The target was a DUF7718 family protein from Halorussus, and the binder was a 124-residue nanobody.

Target sequence: MPTFNYRYGVGSYRAKEYQIGVRAEPEVYDRESFAVVLFYTRSNGEYVEVAKIDDSEHEEGTVHFDRYYRADGANRKDFDVDVDSLFEAEDLVKDNWRRYARLYEENHEGQD

Starting nanobody: DVQLVESGGGLVQPGGSLRLSCAYSGSTGGINSVDWYRQAPGKERELVAGIFRRLGSPADSTNYADSVKGRFTISRDSAKNTVYLQMNSLKPEDTAVYYCNAFSVEGRDYYSYWGQGTQVTVSS

Backbone model:
Amino acid sequence: MPTFNYRYGVGSYRAKEYQIGVRAEPEVYDRESFAVVLFYTRSNGEYVEVAKIDDSEHEEGTVHFDRYYRADGANRKDFDVDVDSLFEAEDLVKDNWRRYARLYEENHEGQD
Amino acid sequence: DVQLVESGGGLVQPGGSLRLSCAYSGSTGGINSVDWYRQAPGKERELVAGIFRRLGSPADSTNYADSVKGRFTISRDSAKNTVYLQMNSLKPEDTAVYYCNAFSVEGRDYYSYWGQGTQVTVSS
Repeated sequence: MPTFNYRYGVGSYRAKEYQIGVRAEPEVYDRESFAVVLFYTRSNGEYVEVAKIDDSEHEEGTVHFDRYYRADGANRKDFDVDVDSLFEAEDLVKDNWRRYARLYEENHEGQD
Repeated sequence: DVQLVESGGGLVQPGGSLRLSCAYSGSTGGINSVDWYRQAPGKERELVAGIFRRLGSPADSTNYADSVKGRFTISRDSAKNTVYLQMNSLKPEDTAVYYCNAFSVEGRDYYSYWGQGTQVTVSS
């Protein structure tokens, strides 16, 4: 599990406890980059990312959305999100976490 | 090892108020986030409110479910290792067992701690 500046629970879906974790470099209130991650942890300790909004590590210099909840999501970065700040990205994920959790389960049925 | 104990539940009429407490003890170093969940019979457990500290911030941050915004207030007394949920304007749909849940942000270890729950019943 990566190190977060903070994390908190957003709810349960099918007996899994979903959380949002936020990373910001160098810090939340004076940052050059950020990531917002929706995740849960399996009973064996395995960390599972369901969705991530991230503005680091690419030449476009724009915010992108890793939609791991899609069947092909692990192999794809989408640049279709319109968020200008970490807190907008956080609110987007927080407002949609249950839908992302449901789609993840539907597209990855039988995985733990 | 961390232990969480909820208290303050009970029977209350619609429009009434209750204050829940979540006391945490044991190896509480690194506890950063405490959330309240609730579960009514036959329903999934759902988040109610959370309180956490953004690293480097002088103040706690809070998170609320839409269904309780404006009615419930979460707060923390760090000196007592206790988190409170003030519940006002209670409605029958708030009836549930309320659980607290705690997280650490330190290290890579997976730790999520749950209390045993306290019953809240809102009924005429």

The site centered on an exposed target strand running from Asn5 to Tyr13. Nearby strands supplied Glu17, Gln19 and Thr41, while Phe87, Glu90 and Lys94 lay on a helical flank. Both chains are numbered sequentially, without an antibody numbering scheme. All structures and binding effects described here were computed rather than measured. Each variant was made from, and compared with, the best design so far, called the parent.

## Variant 1: L55D

Leu55, in the binder's CDR2, packed against target Asn5. Replacing it with aspartate improved predicted binding. Asp55 kept the packing and added a hydrogen bond to Asn5, while the backbone of binder Phe103 gained one to target Arg7. A small polar group probably suited the asparagine amide better than a hydrocarbon did. This variant became the parent.

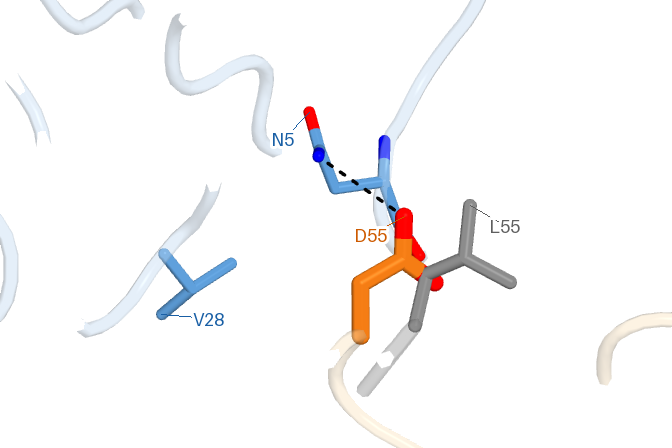
L55D beside target Asn5 and Val28, with the old side chain in gray, the new one in orange and target residues in blue. Each close-up shows one of several predicted models, with close polar atoms joined by dashes; the text follows the consensus of the predictions, so the two can differ.

## Variant 2: F52W

Phe52, also in CDR2, lay against target Tyr6 and Tyr8. With tryptophan there, predicted binding was sharply reduced, and no reliable complex emerged. The larger indole may not have fitted against the two tyrosines. The parent was kept.

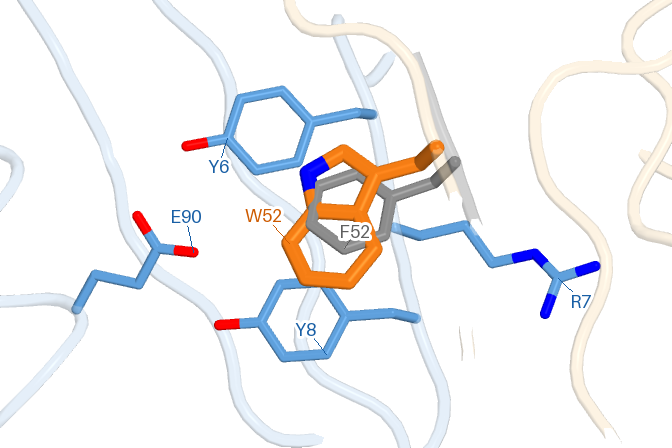
F52W with target Tyr6, Arg7, Tyr8 and Glu90.

## Variant 3: F103Y and Y110W

In the binder's CDR3, Phe103 packed on target Arg7 and Gln19, and Tyr110 on Met1 and Arg7. Mutating both left predicted binding essentially unchanged. Tyr103 hydrogen-bonded to Gln19, and Trp110 reached target Phe4 and Tyr6, but binder Tyr37, Arg54 and Trp114 lost packing contacts. Gains and losses may have cancelled, and neither mutation was adopted at this step.

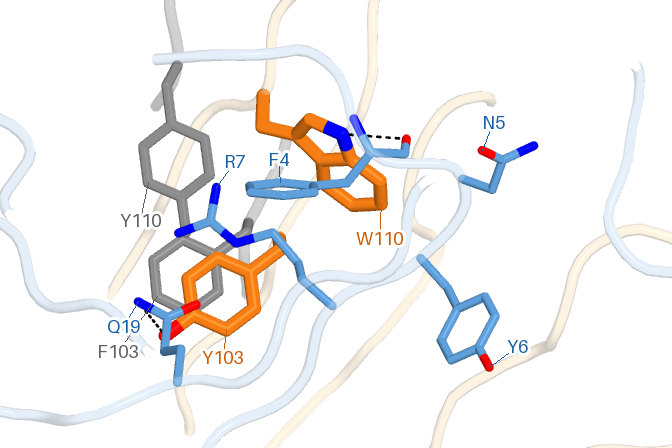
F103Y and Y110W near target Phe4, Tyr6, Arg7 and Gln19, with the old binder laid onto the new pose.

## Variant 4: F103Y

Here Phe103, the binder's contact with target Arg7 and Gln19, was mutated alone. Predicted binding was greatly improved. Tyr103 extended its packing to target Tyr8 and Gly9. CDR1 also engaged: Asn32 packed on target Tyr6 and hydrogen-bonded to the Arg7 backbone, and Ser33 met Tyr8. The benefit may have come from this better seating along the strand as much as from the side chain itself. The comparison also suggested that Y110W had offset the gain in variant 3. F103Y was carried forward.

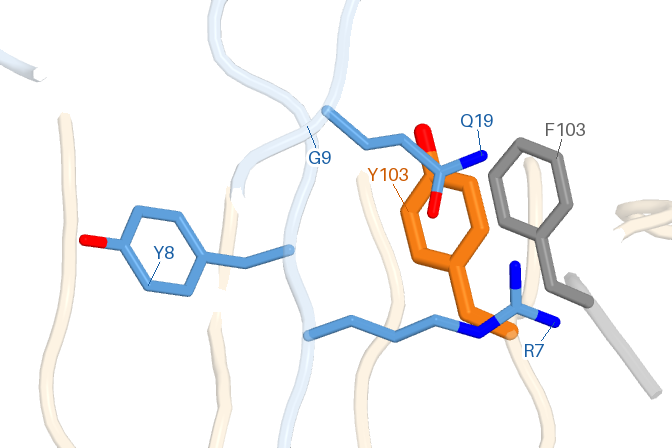
F103Y with target Arg7, Tyr8, Gly9 and Gln19.

## Variant 5: Y103D and V105G

Binder Tyr103 covered target Arg7 through Gly9 and Gln19, while its CDR3 neighbor Val105 packed on Tyr6. The double mutation severely reduced predicted binding and gave no dependable pose. Placing a charge against the strand, or stripping away valine and loosening the loop, could each have been responsible. Both mutations were discarded.

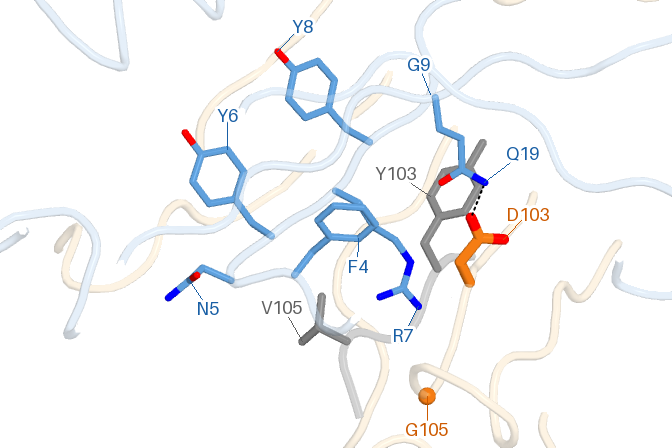
Y103D and V105G beside target Phe4 through Gly9 and Gln19.

## Variant 6: D55Y and Y110F

Binder Asp55 hydrogen-bonded to target Asn5. Binder Tyr110 now packed on target Phe4 and Tyr47, its backbone bonding to Arg7 and Thr41. Predicted binding was strongly reduced when both were mutated. Tyr55 touched Asn5 and Glu27 but lacked the hydrogen bond, and Phe110 shifted toward the target's N-terminus, away from Tyr47 and Thr41. The lost polar contacts plausibly mattered, although the two effects could not be separated. The parent stood.

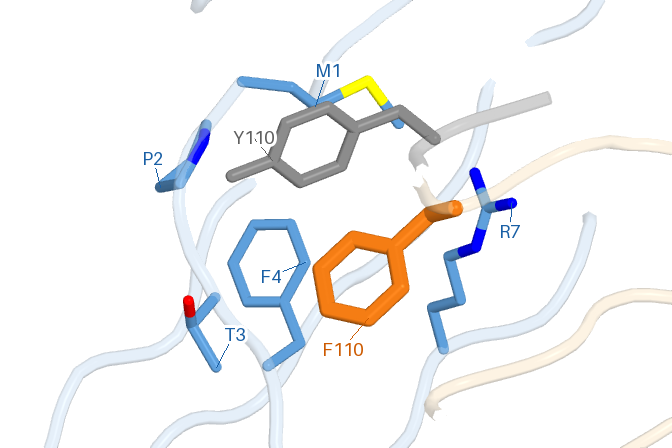
Y110F near target Met1 through Phe4 and Arg7, with the old binder laid onto the new pose.

## Variant 7: R53S

Arg53, in the binder's CDR2, only grazed target Tyr6. Serine left predicted binding about the same. It too made only marginal contact with Tyr6, which suggested that the long, charged side chain contributed little. The mutation was not retained.

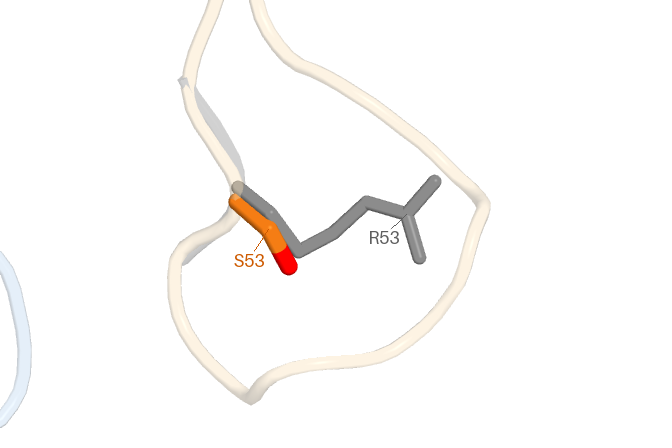
R53S, with no target residue close enough to be drawn.

## Variant 8: V105W

Binder Val105 rested on target Tyr6. Its replacement by tryptophan reduced predicted binding. Trp105 packed on target Phe4 and Arg7 instead, and the CDR1 contacts gained in variant 4 disappeared. The bulky ring probably shifted the binder off its seat on the strand. Valine was kept.

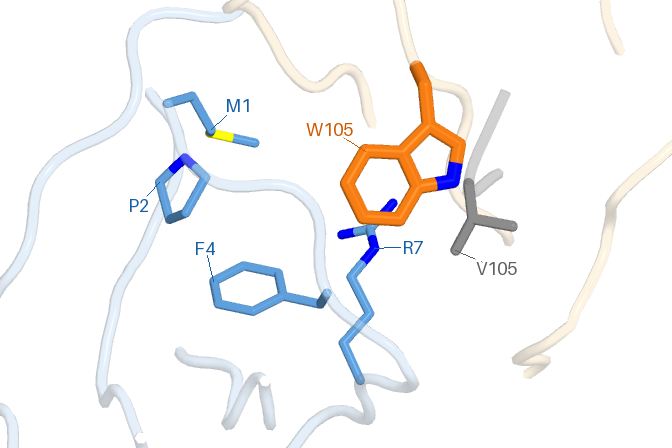
V105W near target Met1, Pro2, Phe4 and Arg7, with the old binder laid onto the new pose.

## Variant 9: Y103S and Y111A

Binder Tyr103 packed along target Arg7 through Gly9 and on Gln19. Tyr111, further along CDR3, packed on and hydrogen-bonded to target Gly45, and its backbone bonded to Arg7. Shrinking both improved predicted binding. Ser103 stayed on Arg7 and hydrogen-bonded to Gln19, whereas Ala111 made little contact. Binder Val105 gained target Phe4 and Arg7, and Asp55 reached Val28. Removing bulk may have let CDR3 settle more closely, though neither mutation could be credited alone. Both passed into the new parent.

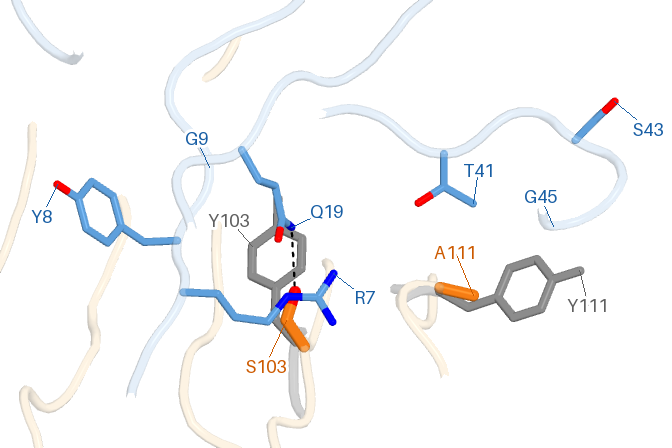
Y103S and Y111A with target Arg7, Gln19, Thr41, Gly45 and neighboring residues.

## Variant 10: R54F

Arg54, in the binder's CDR2, packed on and hydrogen-bonded to target Tyr6, and formed a salt bridge with Glu90 despite the nearby positive charge of Lys94. Phenylalanine reduced predicted binding drastically, leaving no credible pose. A nonpolar ring can supply neither polar interaction, which was the likely cause. Arginine stayed.

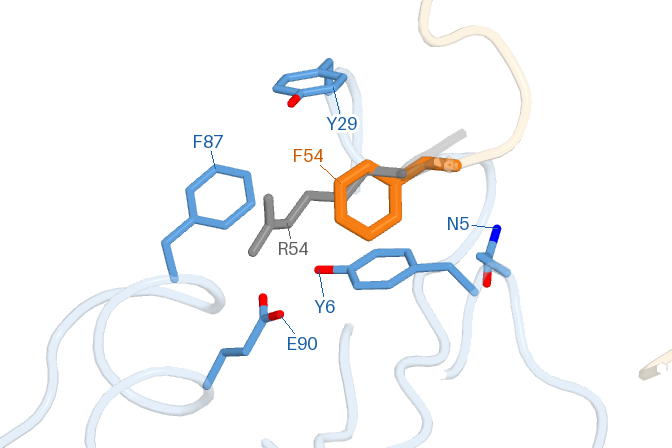
R54F laid onto the earlier design's pose, near target Tyr6, Tyr29, Phe87 and Glu90.

## Variant 11: D55F

Binder Asp55 hydrogen-bonded to target Asn5 and packed on Val28. With phenylalanine in its place, predicted binding was much reduced. Phe55 touched target Asn5, Glu27 and Val28, but the hydrogen bond was gone, as was that between binder Arg54 and target Tyr6. Together with the leucine and tyrosine results, this pointed to a preference for a compact polar residue. The parent was retained.

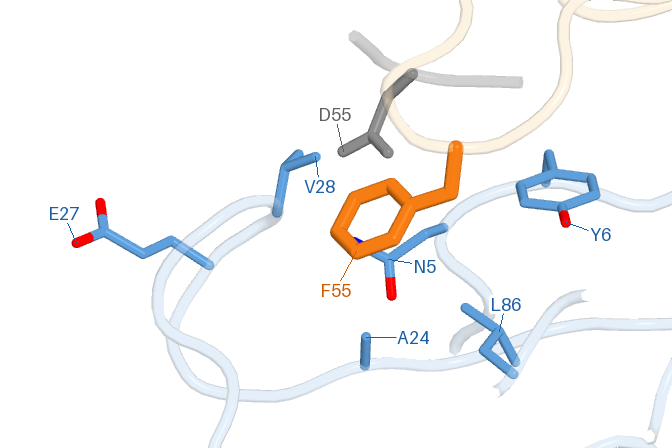
D55F near target Asn5, Tyr6, Glu27 and Val28, with the old binder laid onto the new pose.

## Variant 12: N32E and S103T

Binder Asn32 contacted target Tyr6 and the Arg7 backbone, while binder Ser103 contacted Arg7 and Gln19. Mutating the pair greatly reduced predicted binding, and the complex could not be modelled reliably. A longer, charged glutamate may have disrupted the CDR1 backbone contact, but an effect of threonine's branching could not be excluded. Neither was kept.

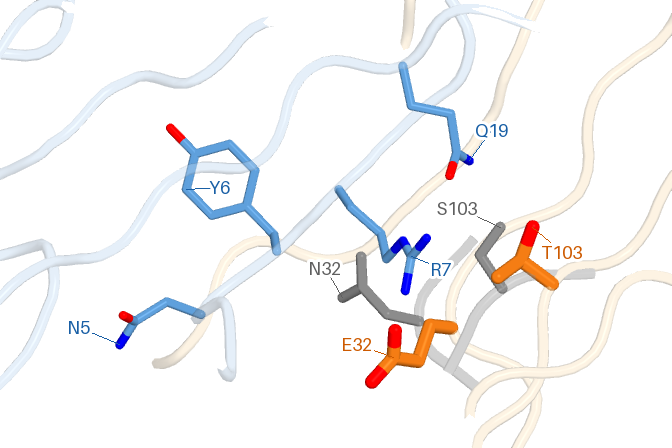
N32E and S103T with target Asn5, Tyr6, Arg7 and Gln19.

## Variant 13: D35Y

Asp35, in the binder's CDR1, hydrogen-bonded to the backbone of target Gly9. Predicted binding was sharply reduced by tyrosine. Tyr35 packed on and hydrogen-bonded to target Tyr8 and Gly9, yet binder Ser103 lost its bond to Gln19, and Val105 lost Phe4 and Arg7. The ring seemed to gain local contact at the expense of CDR3, and it was not adopted.

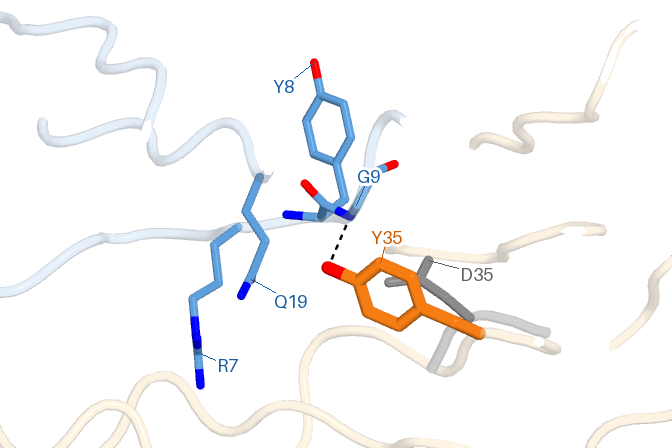
D35Y with target Arg7, Tyr8, Gly9 and Gln19.

## Variant 14: Y110Q

Binder Tyr110 packed on target Phe4 and Tyr47, with backbone bonds to Arg7 and Thr41. Predicted binding was effectively unchanged with glutamine. Gln110 kept the Arg7 bond and turned toward the target's N-terminus, hydrogen-bonding to the Pro2 and Phe4 backbones. These polar contacts may have compensated for the lost ring. The parent kept its tyrosine.

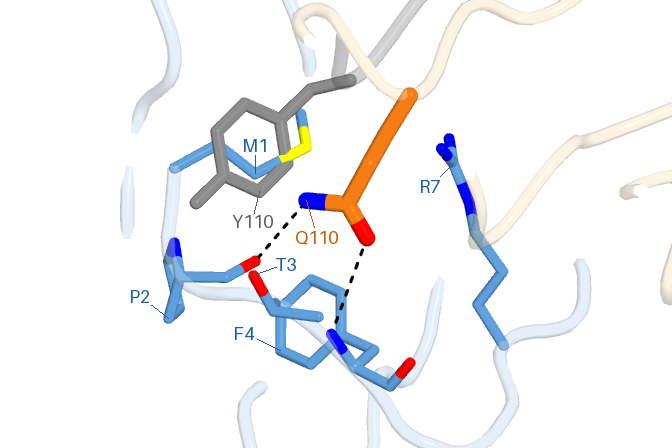
Y110Q near target Met1 through Phe4 and Arg7, with the old binder laid onto the new pose.

## Variant 15: D35N and R53L

Binder Asp35 bonded to the target's Gly9 backbone, whereas binder Arg53 merely brushed Tyr6. Together, the mutations strongly reduced predicted binding. Asn35 lost the hydrogen bond, Leu53 remained peripheral, and CDR3 lost the same contacts as in variant 13. That resemblance implicated position 35, without clearing the leucine. The parent was left as it was.

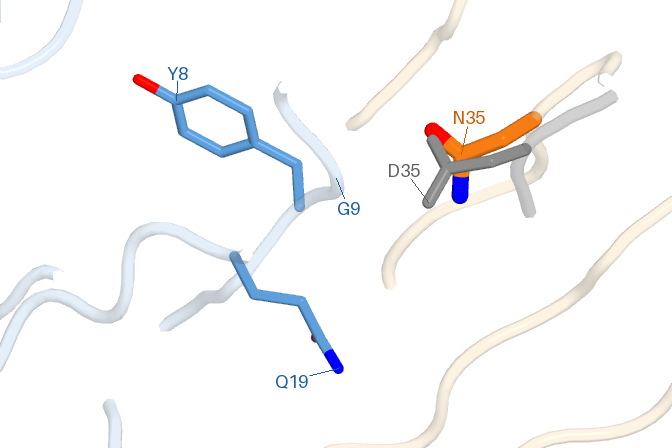
D35N with target Tyr8, Gly9 and Gln19.

## Variant 16: R53G

Binder Arg53, still scarcely in contact with target Tyr6, was changed to glycine. Predicted binding was severely reduced, with no trustworthy pose. Contacts did not explain this result. Since serine had been tolerated, glycine's flexibility may have unsettled the loop carrying Phe52 and Arg54. The mutation was dropped.

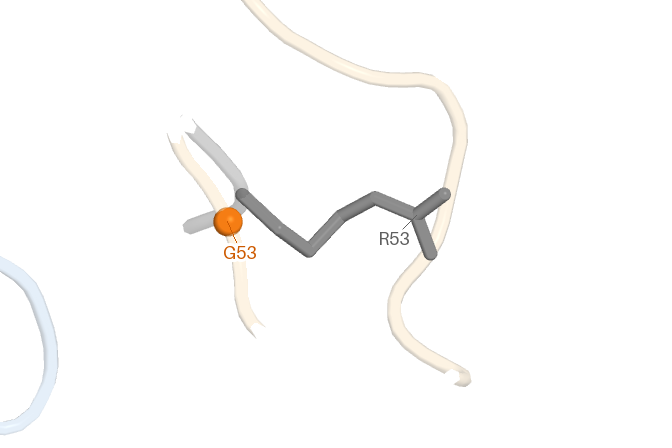
R53G laid onto the earlier design's pose, with no target residue close enough to be drawn.

## Variant 17: F52V

Binder Phe52 packed against target Tyr6 and Tyr8. Valine left predicted binding greatly reduced. It still touched both tyrosines, but presumably covered them less well, and binder Val105 lost target Arg7. With both a larger and a smaller residue disfavored, phenylalanine appeared to match the space, and it was retained.

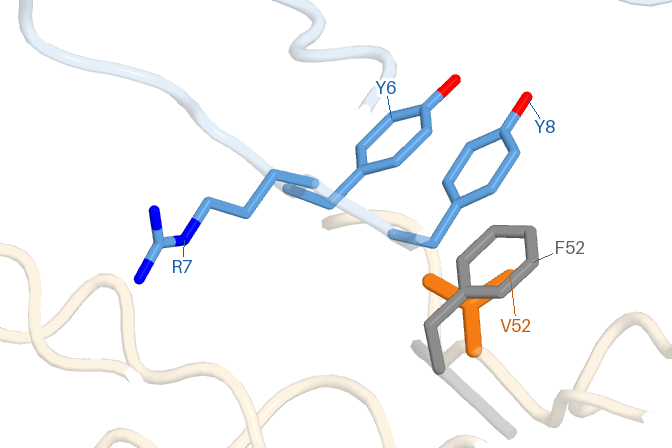
F52V with target Tyr6, Arg7 and Tyr8.

## Variant 18: S103G

Binder Ser103 packed on target Arg7 and hydrogen-bonded to Gln19. Removing its side chain left predicted binding roughly unchanged. Gly103 only skimmed Arg7 and made no bond to Gln19, so that bond was probably dispensable in this parent. Serine was kept.

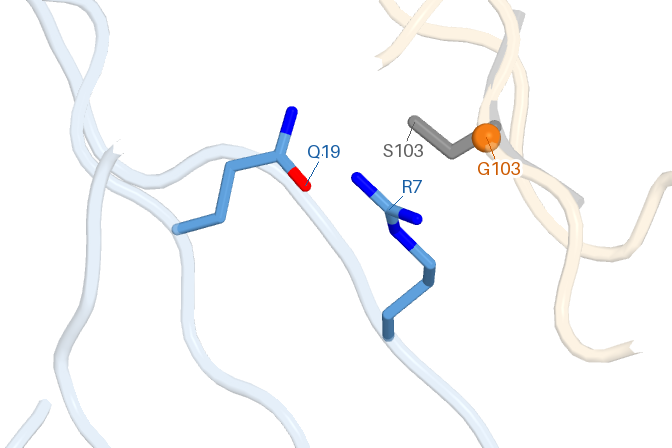
S103G with target Arg7 and Gln19.

## What the predictions favor

The best design was variant 9, which differed from the start by L55D, F103S and Y111A. Its predicted binding was greatly improved over the starting nanobody's, and its interface was modelled with confidence.

Final nanobody: DVQLVESGGGLVQPGGSLRLSCAYSGSTGGINSVDWYRQAPGKERELVAGIFRRDGSPADSTNYADSVKGRFTISRDSAKNTVYLQMNSLKPEDTAVYYCNASSVEGRDYASYWGQGTQVTVSS

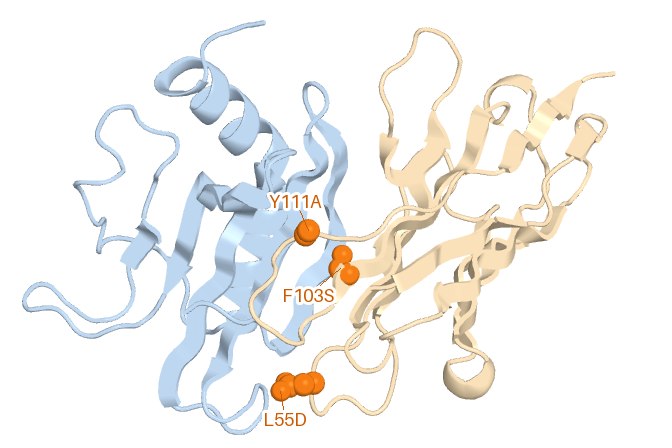
The final complex, with the target in pale blue, the binder in pale orange and side chains that differ from the start as orange spheres.

The predictions favored a binder seated closely along the target strand from Asn5 to Gly11, with framework Tyr37, Leu47 and Trp114 covering its far end and target Glu17. In CDR2, they favored phenylalanine at 52 against target Tyr6 and Tyr8, arginine at 54 for Tyr6 and Glu90, and a small polar aspartate at 55 for Asn5. In CDR1, Asn32 and Asp35 supplied hydrogen bonds to the target backbone.

CDR3 was best served by a compact hydrophobic valine at 105. Position 103 accepted serine or glycine alongside Ala111, and position 110 accepted tyrosine or glutamine. The changes to avoid were aromatic rings at 35, 54 and 55, tryptophan at 105, a larger or smaller residue at 52, and glycine at 53, where a side chain seemed to matter despite making almost no contact.